Fitting a nanobody to the ribonuclease P protein of Neisseria meningitidis

The surface covered by the nanobody in this example spanned a helical stretch, several strands and the adjoining loops of the ribonuclease P protein component from Neisseria meningitidis. Like many surfaces on RNA-binding proteins, it was rich in arginine and lysine, with aromatic and acidic side chains among them. All structures and binding effects described here were predicted by computation, and none was measured in a laboratory.

Target sequence: MDYRFGRQYRLLKTDDFSSVFAFRNRRSRDLLQVSRSNGNGLGHPRIGLVVGKKTAKRANERNYMKRVIRDWFRLNKNRLPPQDFVVRVHRKFDRATAKQARAELAQLMFGNPATGCRKQA

Starting nanobody sequence: EVQLVESGGGLVQPGGSLTLSCAASGFTISNYDFAWYRQAPGKKRELVAYIFDSGLTGYMKSVKGRFTISRDNAKNSVYLQMNSLRAEDTAVYYCAASHSRTGVEYWGQGTLVTVSS

Modelled complex:
């Protein structure tokens, strides 16, 4: 099994980010929001992270949340479709709530792909 | 009453520049993501650029390097600087806001940009 997390799995600012961020491609839970493309043509998923200072002012808090999300992605990327994903943190989470964050990641990342089969309500 | 009002559209020659403005009233923009969409006659509306409440931005491929989205929370406004304009950029441009947590959306009425040689 390959659990490595190299540069090829990361969305960079200069990549084709715009199609991922159409408002209808976004799904949210309590802590997290995930945006996803329909496909990326790369044969593997990519991930971008958005954790703003409004969510957590301290850098170590932001870095903790990024690490939790990256670790989850690293361990699960081989089961994800070849789509571009952006994970945005709405509300600060820490060690006490990281279990909820991982549960939301699974629901948002493995759940319904960006399709027209289910309307946002 | 919540409103988004676009301005700054008009007629411009290819290679020219325009600045579009989107002024919000009835709410403060600090917790809202913004996007510019455009719709040319007979075509589907397409996402042009977005800016998160954090200031993170992104652009469609055909405008990257030519357009710059920005926000000024103190002026409750969002802008689209459009440079090196091409005929294919001719469209009605719409400002849209979405609350970063709840997804509540607001849309402006649009401003026409015509790029004519």
């Amino acid at each position: 099994m390959d659990y490595r997390f190299g540069r090829q799995y990361r969305l960079l600012k200069t990549d084709d980010f715009s199609s991922v961020f159409a408002f209808r491609n976004r799904r949210s839970r309590d802590l997290l929001q995930v945006s996803r493309s329909n496909g990326n043509g790369l044969g593997h998923p990519r991930i971008g992270l958005v954790v703003g200072k409004k969510t957590a002012k301290r850098a170590n808090e932001r870095n903790y949340m990024k690490r939790v999300i990256r670790d989850w992605f690293r361990l699960n990327k081989n089961r994800l479709p070849p789509q571009d994903f952006v994970v945005r943190v709405h509300r600060k989470f820490d060690r006490a709530t990281a279990k909820q964050a991982r549960a939301e990641l699974a629901q948002l990342m493995f759940g319904n792909p960006a399709t027209g089969c289910r309307k946002q309500a | 009453e919540v409103q988004l009002v676009e301005s700054g559209g008009g007629l411009v020659q290819p290679g020219g520049s325009l600045t579009l403005s989107c002024a919000a009233s009835g709410f403060t923009i600090s917790n809202y993501d913004f996007a510019w969409y455009r719709q040319a006659p007979g075509k589907k509306r397409e996402l042009v650029a977005y800016i998160f409440d954090s200031g993170l931005t992104g652009y469609m491929k055909s405008v990257k390097g030519r357009f710059t989205i920005s926000r000024d929370n103190a002026k409750n406004s969002v802008y689209l600087q459009m440079n090196s304009l091409r005929a294919e950029d001719t469209a009605v441009y719409y400002c849209a806001a979405s609350h970063s947590r709840t997804g509540v959306e607001y849309w402006g009425q649009g401003t026409l940009v015509t790029v004519s040689s």

Residues were numbered consecutively along each chain, without an antibody numbering scheme. Every replacement was made in the nanobody, and each design was built on and compared with the current lead, the best sequence up to that point. The starting nanobody, the first lead, could not be placed reliably on the target.

The first design combined Asn31→His in CDR1, Tyr59→Asn in CDR2 and Ser98→Trp in CDR3, one replacement in each binding loop. It ranked worse than the start. Neither sequence had a dependable pose, so contacts could not explain the difference.

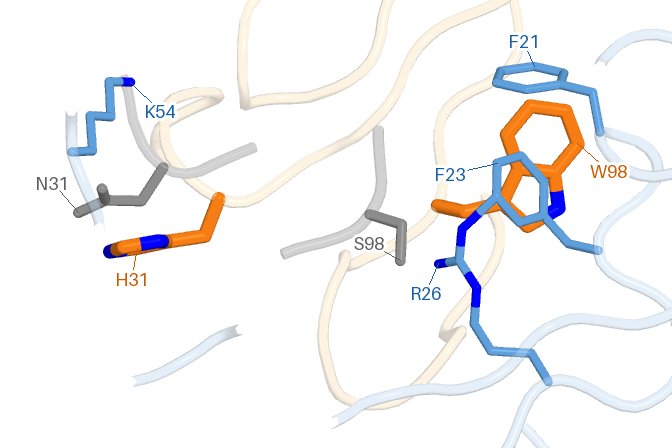
Ser98→Trp and Asn31→His, with the old side chains in gray, the new ones in orange and target Phe21, Phe23, Arg26 and Lys54 in blue. Each close-up shows one of several predicted models, with close polar atoms joined by dashes; some don't hold up in repeat predictions, and the text doesn't count them.

The second design paired Ser54→Asp in CDR2 with Ser100→Tyr in CDR3, and it probably ranked lower. Although an added acid might seem suited to a basic target, the nanobody's placement remained uncertain, and both serines were kept.

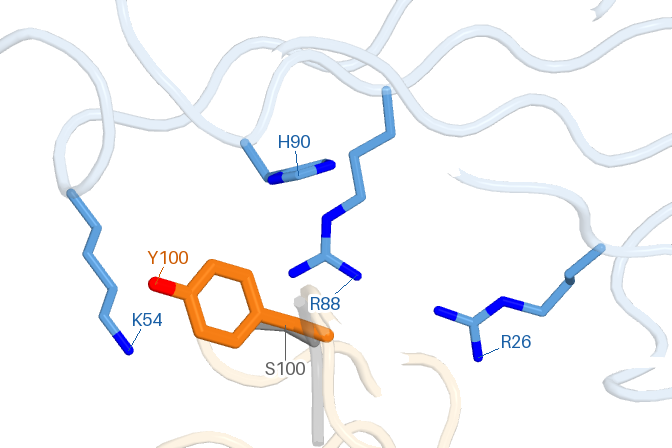
Ser100→Tyr, shown with target Arg26, Lys54, Arg88 and His90.

Phe52→Glu in CDR2 and Ala96→Phe in CDR3 made up the third design, which was predicted to impair binding. One replacement exchanged an aromatic ring for a charge and the other added bulk at the base of a loop. Without a trustworthy pose or separate tests, neither could be blamed.

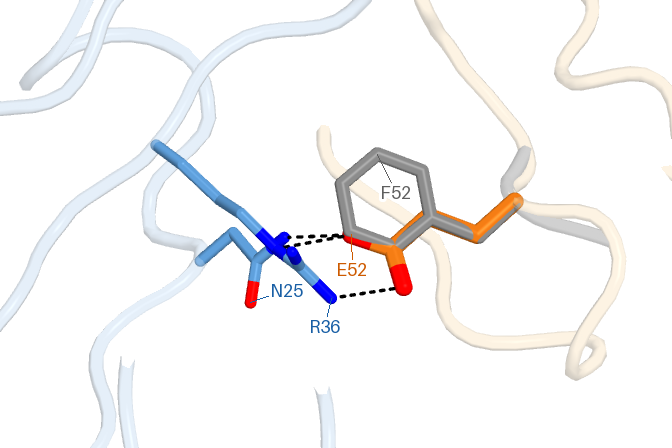
Phe52→Glu, with the old nanobody overlaid on the new pose and target Asn25 and Arg36 drawn.

The fourth design carried Ser98→Glu and Ser100→Val and ranked about level with the start. An acid and a small branched hydrophobic residue in CDR3 were not enough to define a pose, so the lead did not change.

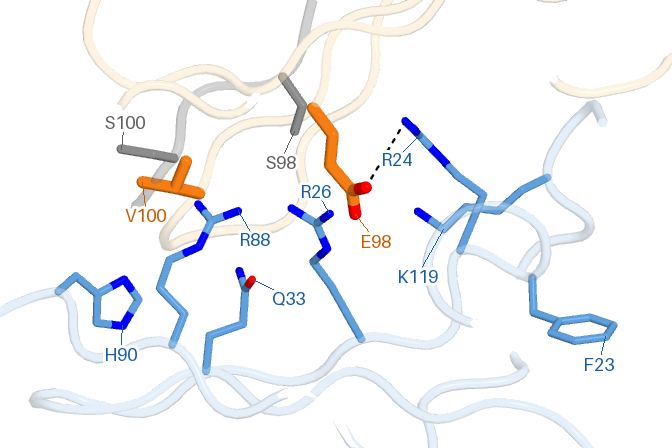
Ser100→Val and Ser98→Glu, with target residues including Arg24, Arg26, Gln33, Arg88 and His90.

In the fifth design, Ser30→Asp in CDR1 accompanied Ser98→Glu and Ser100→Val. Predicted binding was essentially unchanged, and the extra negative charge left the placement unresolved.

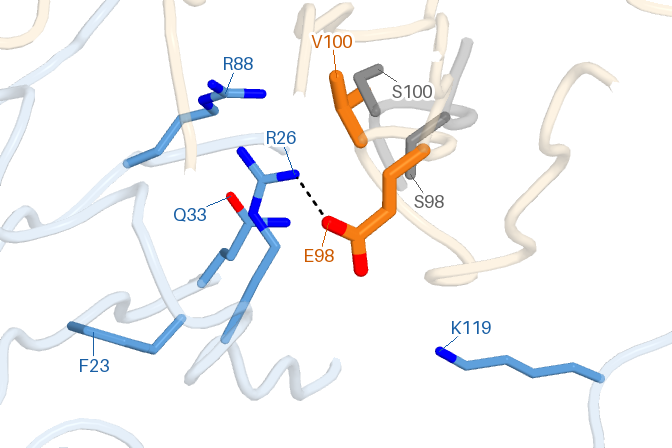
Ser100→Val and Ser98→Glu, with target Phe23, Arg26, Gln33, Arg88 and Lys119.

The sixth design brought together Ser30→Asp, Gly58→Ala in CDR2 and Ser100→Pro, and it was computed to be roughly neutral. Alanine and proline both restrict the backbone more than the residues they replaced, but no reliable interface emerged.

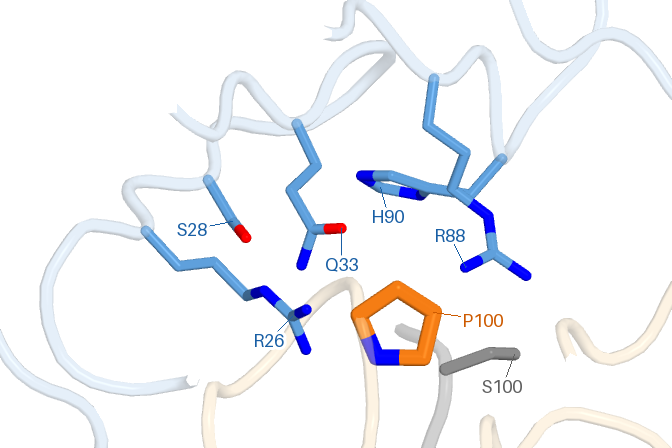
Ser100→Pro, with target Arg26, Ser28, Gln33, Arg88 and His90.

With Thr57→Ala in CDR2, Ser98→Glu and Ser100→Pro, the seventh design ranked about the same as the start. Its pose was also uncertain, and the starting sequence remained the current lead.

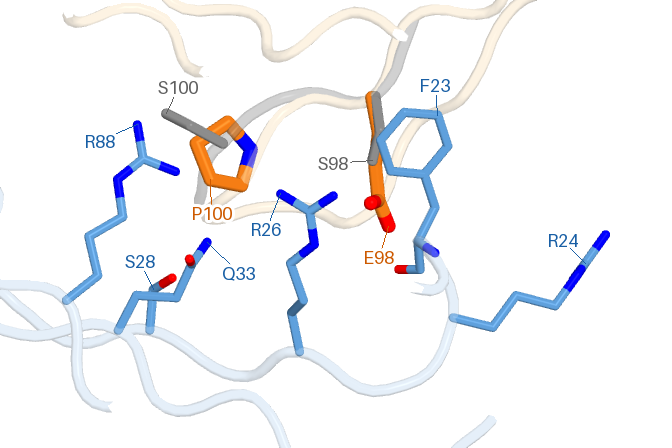
Ser100→Pro and Ser98→Glu, with the old nanobody overlaid on the new pose and target residues including Arg26, Ser28, Gln33 and Arg88.

The eighth design combined Gly58→Leu, Ser98→Glu and Ser100→Val. It ranked far better and became the current lead, now with a well-defined pose. Leu58 lay against Phe17, Ser18 and Phe21 on the target's helical stretch. Glu98 formed salt bridges with target Arg26 and Arg118, while Val100 rested on target Arg88 and His90 and made backbone hydrogen bonds to Ser28 and Gln33.

Only Leu58 distinguished this design from the fourth, so the leucine was decisive in this background. It plausibly anchored the nanobody by covering an aromatic patch that glycine, having no side chain, could not reach. Whether it would have sufficed without Glu98 and Val100 was not tested.

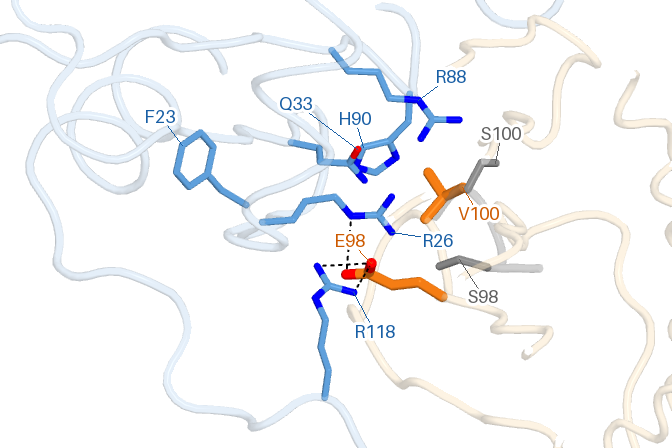
Ser100→Val and Ser98→Glu, with target Phe23, Arg26, Gln33, Arg88, His90 and Arg118.

The ninth design introduced His99→Met and Glu105→Ile in CDR3 and was predicted to strengthen binding, so both were carried forward. The contacts did not explain the gain. His99 had made a backbone hydrogen bond to target Arg26, whereas Met99 had no persistent partner on the target. Glu105 had formed salt bridges with target Arg24 and Arg118, whereas Ile105 only grazed Arg24. Target Arg26 also lost a salt bridge from nanobody Asp33 and a hydrogen bond from nanobody Tyr50.

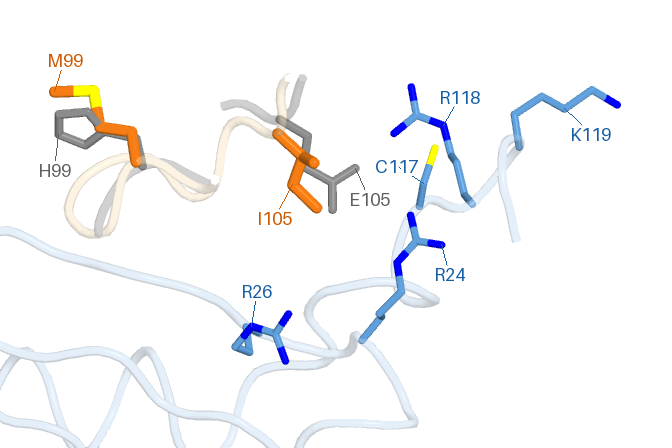
Glu105→Ile and His99→Met, with target Arg24, Arg26, Cys117, Arg118 and Lys119.

Asn31→Gln and Ser54→Tyr, the tenth design, ranked lower than the current lead. Gln31, like the asparagine, made only glancing contact with target Lys54. Ser54 had also brushed that lysine, but Tyr54 leaned on target Gly52. Nanobody Glu98 gained a hydrogen bond to target Gln33, while nanobody Phe52 and Asp53 lost their packing against target Val50 and Lys54, respectively. The bulky tyrosine may have displaced its CDR2 neighbors, although it was not tested alone.

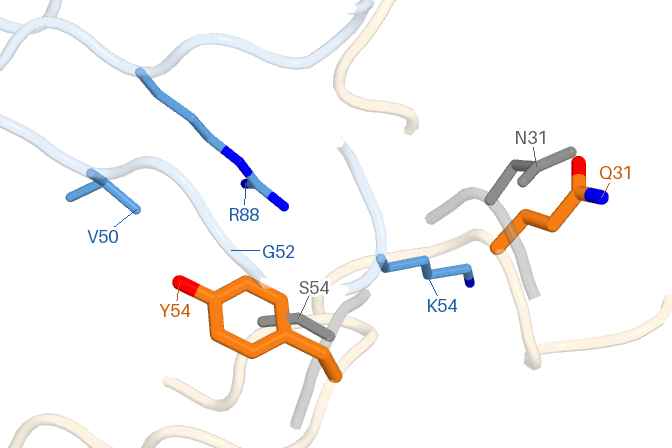
Ser54→Tyr and Asn31→Gln, with target Val50, Gly52, Lys54 and Arg88.

The eleventh design joined Leu58→Ile to the reversion Ile105→Glu. It was computed to be probably unfavorable and was set aside. Ile58 touched the same target residues as leucine had. Glu105 recovered its salt bridges with target Arg24 and Arg118 and formed hydrogen bonds to the target's C-terminal tail. Other contacts appeared too, including a salt bridge from nanobody Arg101 to target Asp30. Against these gains, nanobody Tyr59 lost its backbone hydrogen bond to target Ser18, and nanobody Trp107 came away from target Arg24.

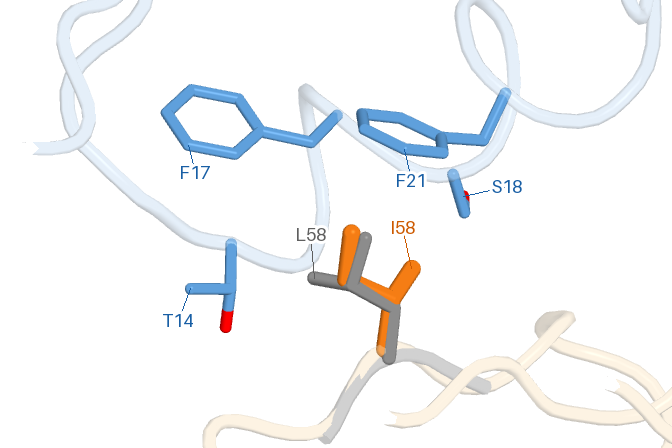
Leu58→Ile, with target Thr14, Phe17, Ser18 and Phe21.

The twelfth design made Ile105→Glu alone, ranked higher and became the current lead. In place of isoleucine's marginal contact, Glu105 formed a salt bridge with target Arg24, and Tyr37 of the nanobody framework gained a hydrogen bond to the same arginine. A carboxylate apparently suited this basic site better than a hydrocarbon.

The result also clarified earlier designs. The eleventh differed from this one only by Ile58, suggesting that isoleucine, which branches closer to the backbone, fitted the helical patch less well than leucine. The eighth differed only by having His99, so the ninth design's gain could be traced to Met99, though its structural cause remained unclear.

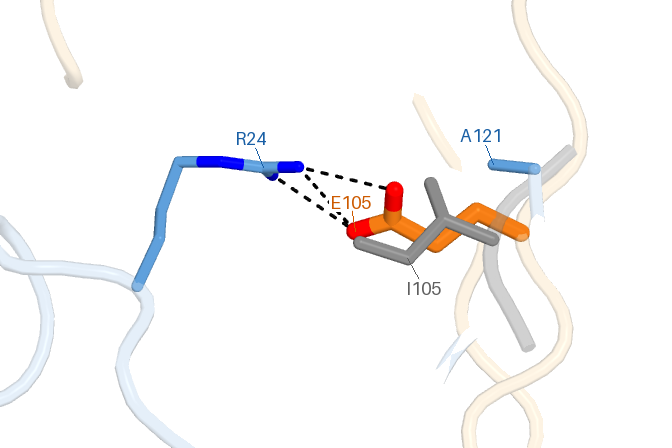
Ile105→Glu, with target Arg24 and Ala121.

The thirteenth design contained Asn31→Glu, Ser54→Gln and, in CDR3, Thr102→Phe. Together they were predicted to weaken binding. Glu31 turned a hydrogen bond with target Lys54 into a salt bridge, Gln54 reached target Gly52, and position 102 made no lasting contact before or after. Nanobody Val100 gained packing along target Arg26 to Ser28 but lost its backbone hydrogen bond to Ser28. The hydrogen bond from Tyr37 to target Arg24 also disappeared, as did the packing of Asp53 on target Lys54. A new salt bridge thus did not guarantee a better design.

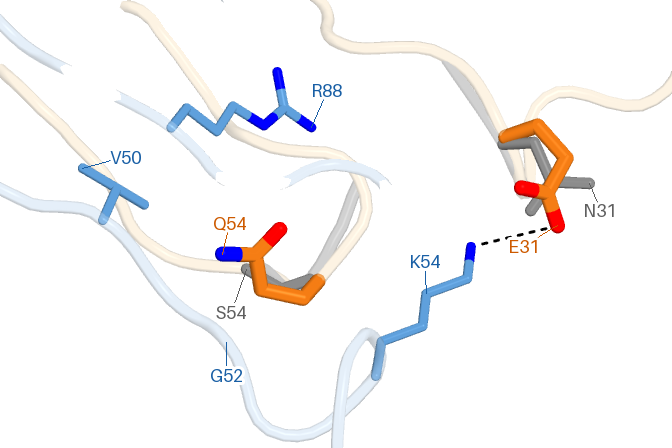
Ser54→Gln and Asn31→Glu, with target Val50, Gly52, Lys54 and Arg88.

Asp53→Trp in CDR2 and Arg101→Tyr in CDR3 formed the fourteenth design, which ranked far worse and could no longer be placed reliably. In the lead, Asp53 made salt bridges with target Lys54 and Arg88. Arg101 paired with target Asp30 and lay against His90, although it was near the like charge of target Arg91. Losing these ion pairs, or accommodating the large rings, probably undid the pose, but the two replacements could not be judged separately.

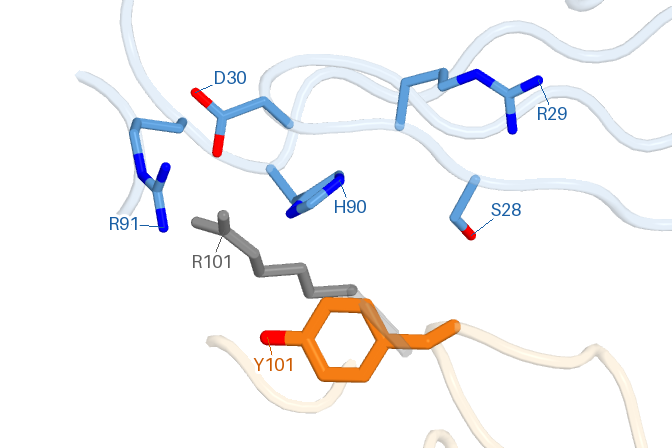
Arg101→Tyr, with target Ser28, Arg29, Asp30, His90 and Arg91.

The fifteenth design restored two starting residues through Leu58→Gly and Val100→Ser. It was predicted to impair binding severely, and the defined pose vanished. Leu58 had covered the target's aromatic patch, and Val100 had nestled against target Gln33, Arg88 and His90. The loss agreed with the earlier evidence for leucine, although valine's own share remained unknown.

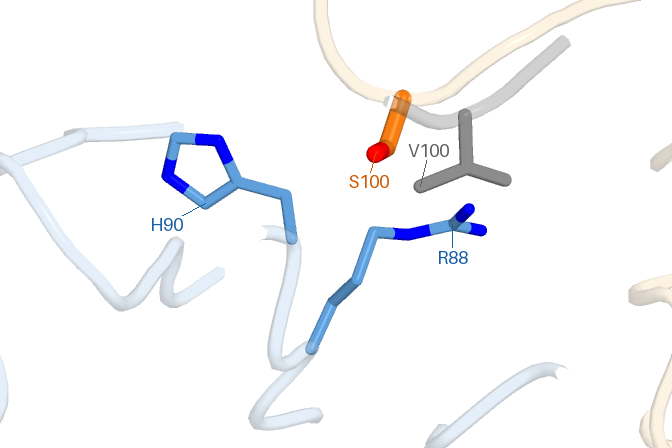
Val100→Ser, with the old nanobody overlaid on the new pose and target Arg88 and His90 drawn.

The sixteenth design carried only Ser54→Gln and ranked about even with the current lead, which was retained. Gln54 settled against target Lys54, which serine had scarcely reached, while nanobody Asp53 lost its packing there, perhaps an even exchange. This suggested that the thirteenth design had suffered from Glu31, Phe102 or the combination, and that loss of Asp53 packing alone explained neither that result nor the tenth.

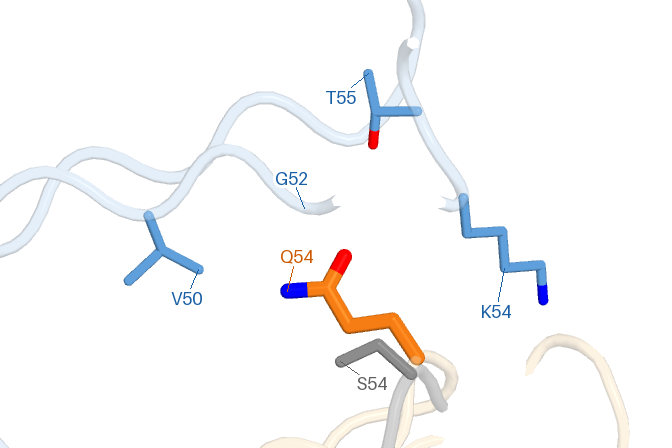
Ser54→Gln, with target Val50, Gly52, Lys54 and Thr55.

The twelfth design was the best overall and ranked far above the start. It carried Gly58→Leu, Ser98→Glu, His99→Met and Ser100→Val, with position 105 back at its original glutamate.

Final nanobody sequence: EVQLVESGGGLVQPGGSLTLSCAASGFTISNYDFAWYRQAPGKKRELVAYIFDSGLTLYMKSVKGRFTISRDNAKNSVYLQMNSLRAEDTAVYYCAAEMVRTGVEYWGQGTLVTVSS

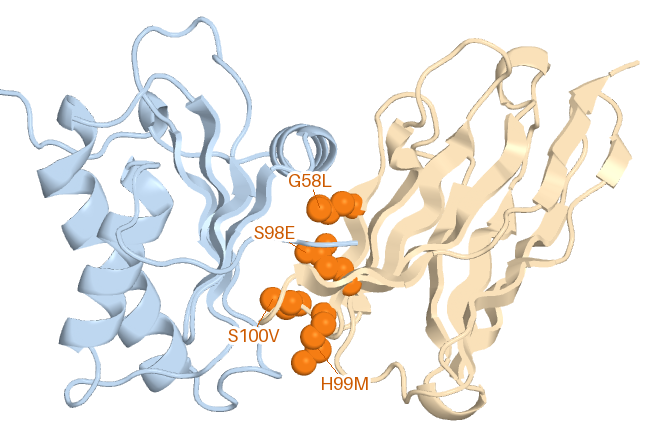
The whole final complex, with the target in pale blue, the nanobody in pale orange and the side chains that differ from the start as orange spheres.

Taken together, the predictions favored a hydrophobic anchor supported by well-placed charges. The clearest preference was for leucine at nanobody position 58, against target Phe17, Ser18 and Phe21, with nanobody Leu47, Tyr50, Phe52 and Met60 extending the cover over that helical stretch. On the strands and loops, the favored design placed a compact valine at 100, its backbone bonded to target Ser28. Its acids met the target's bases: Asp33 and Asp53 at Arg88, Asp53 at Lys54, Glu98 at Arg26 and Glu105 at Arg24, although only Glu105 was tested alone. Nanobody Arg101 supplied the opposite pairing with target Asp30, and methionine was preferred to histidine at 99 without any steady contact.

The predictions argued against glycine and probably isoleucine at 58, isoleucine at 105, and exchanging Asp53 and Arg101 together for aromatic residues. Position 54 tolerated glutamine without benefit, and no design that introduced an aromatic side chain improved on its lead.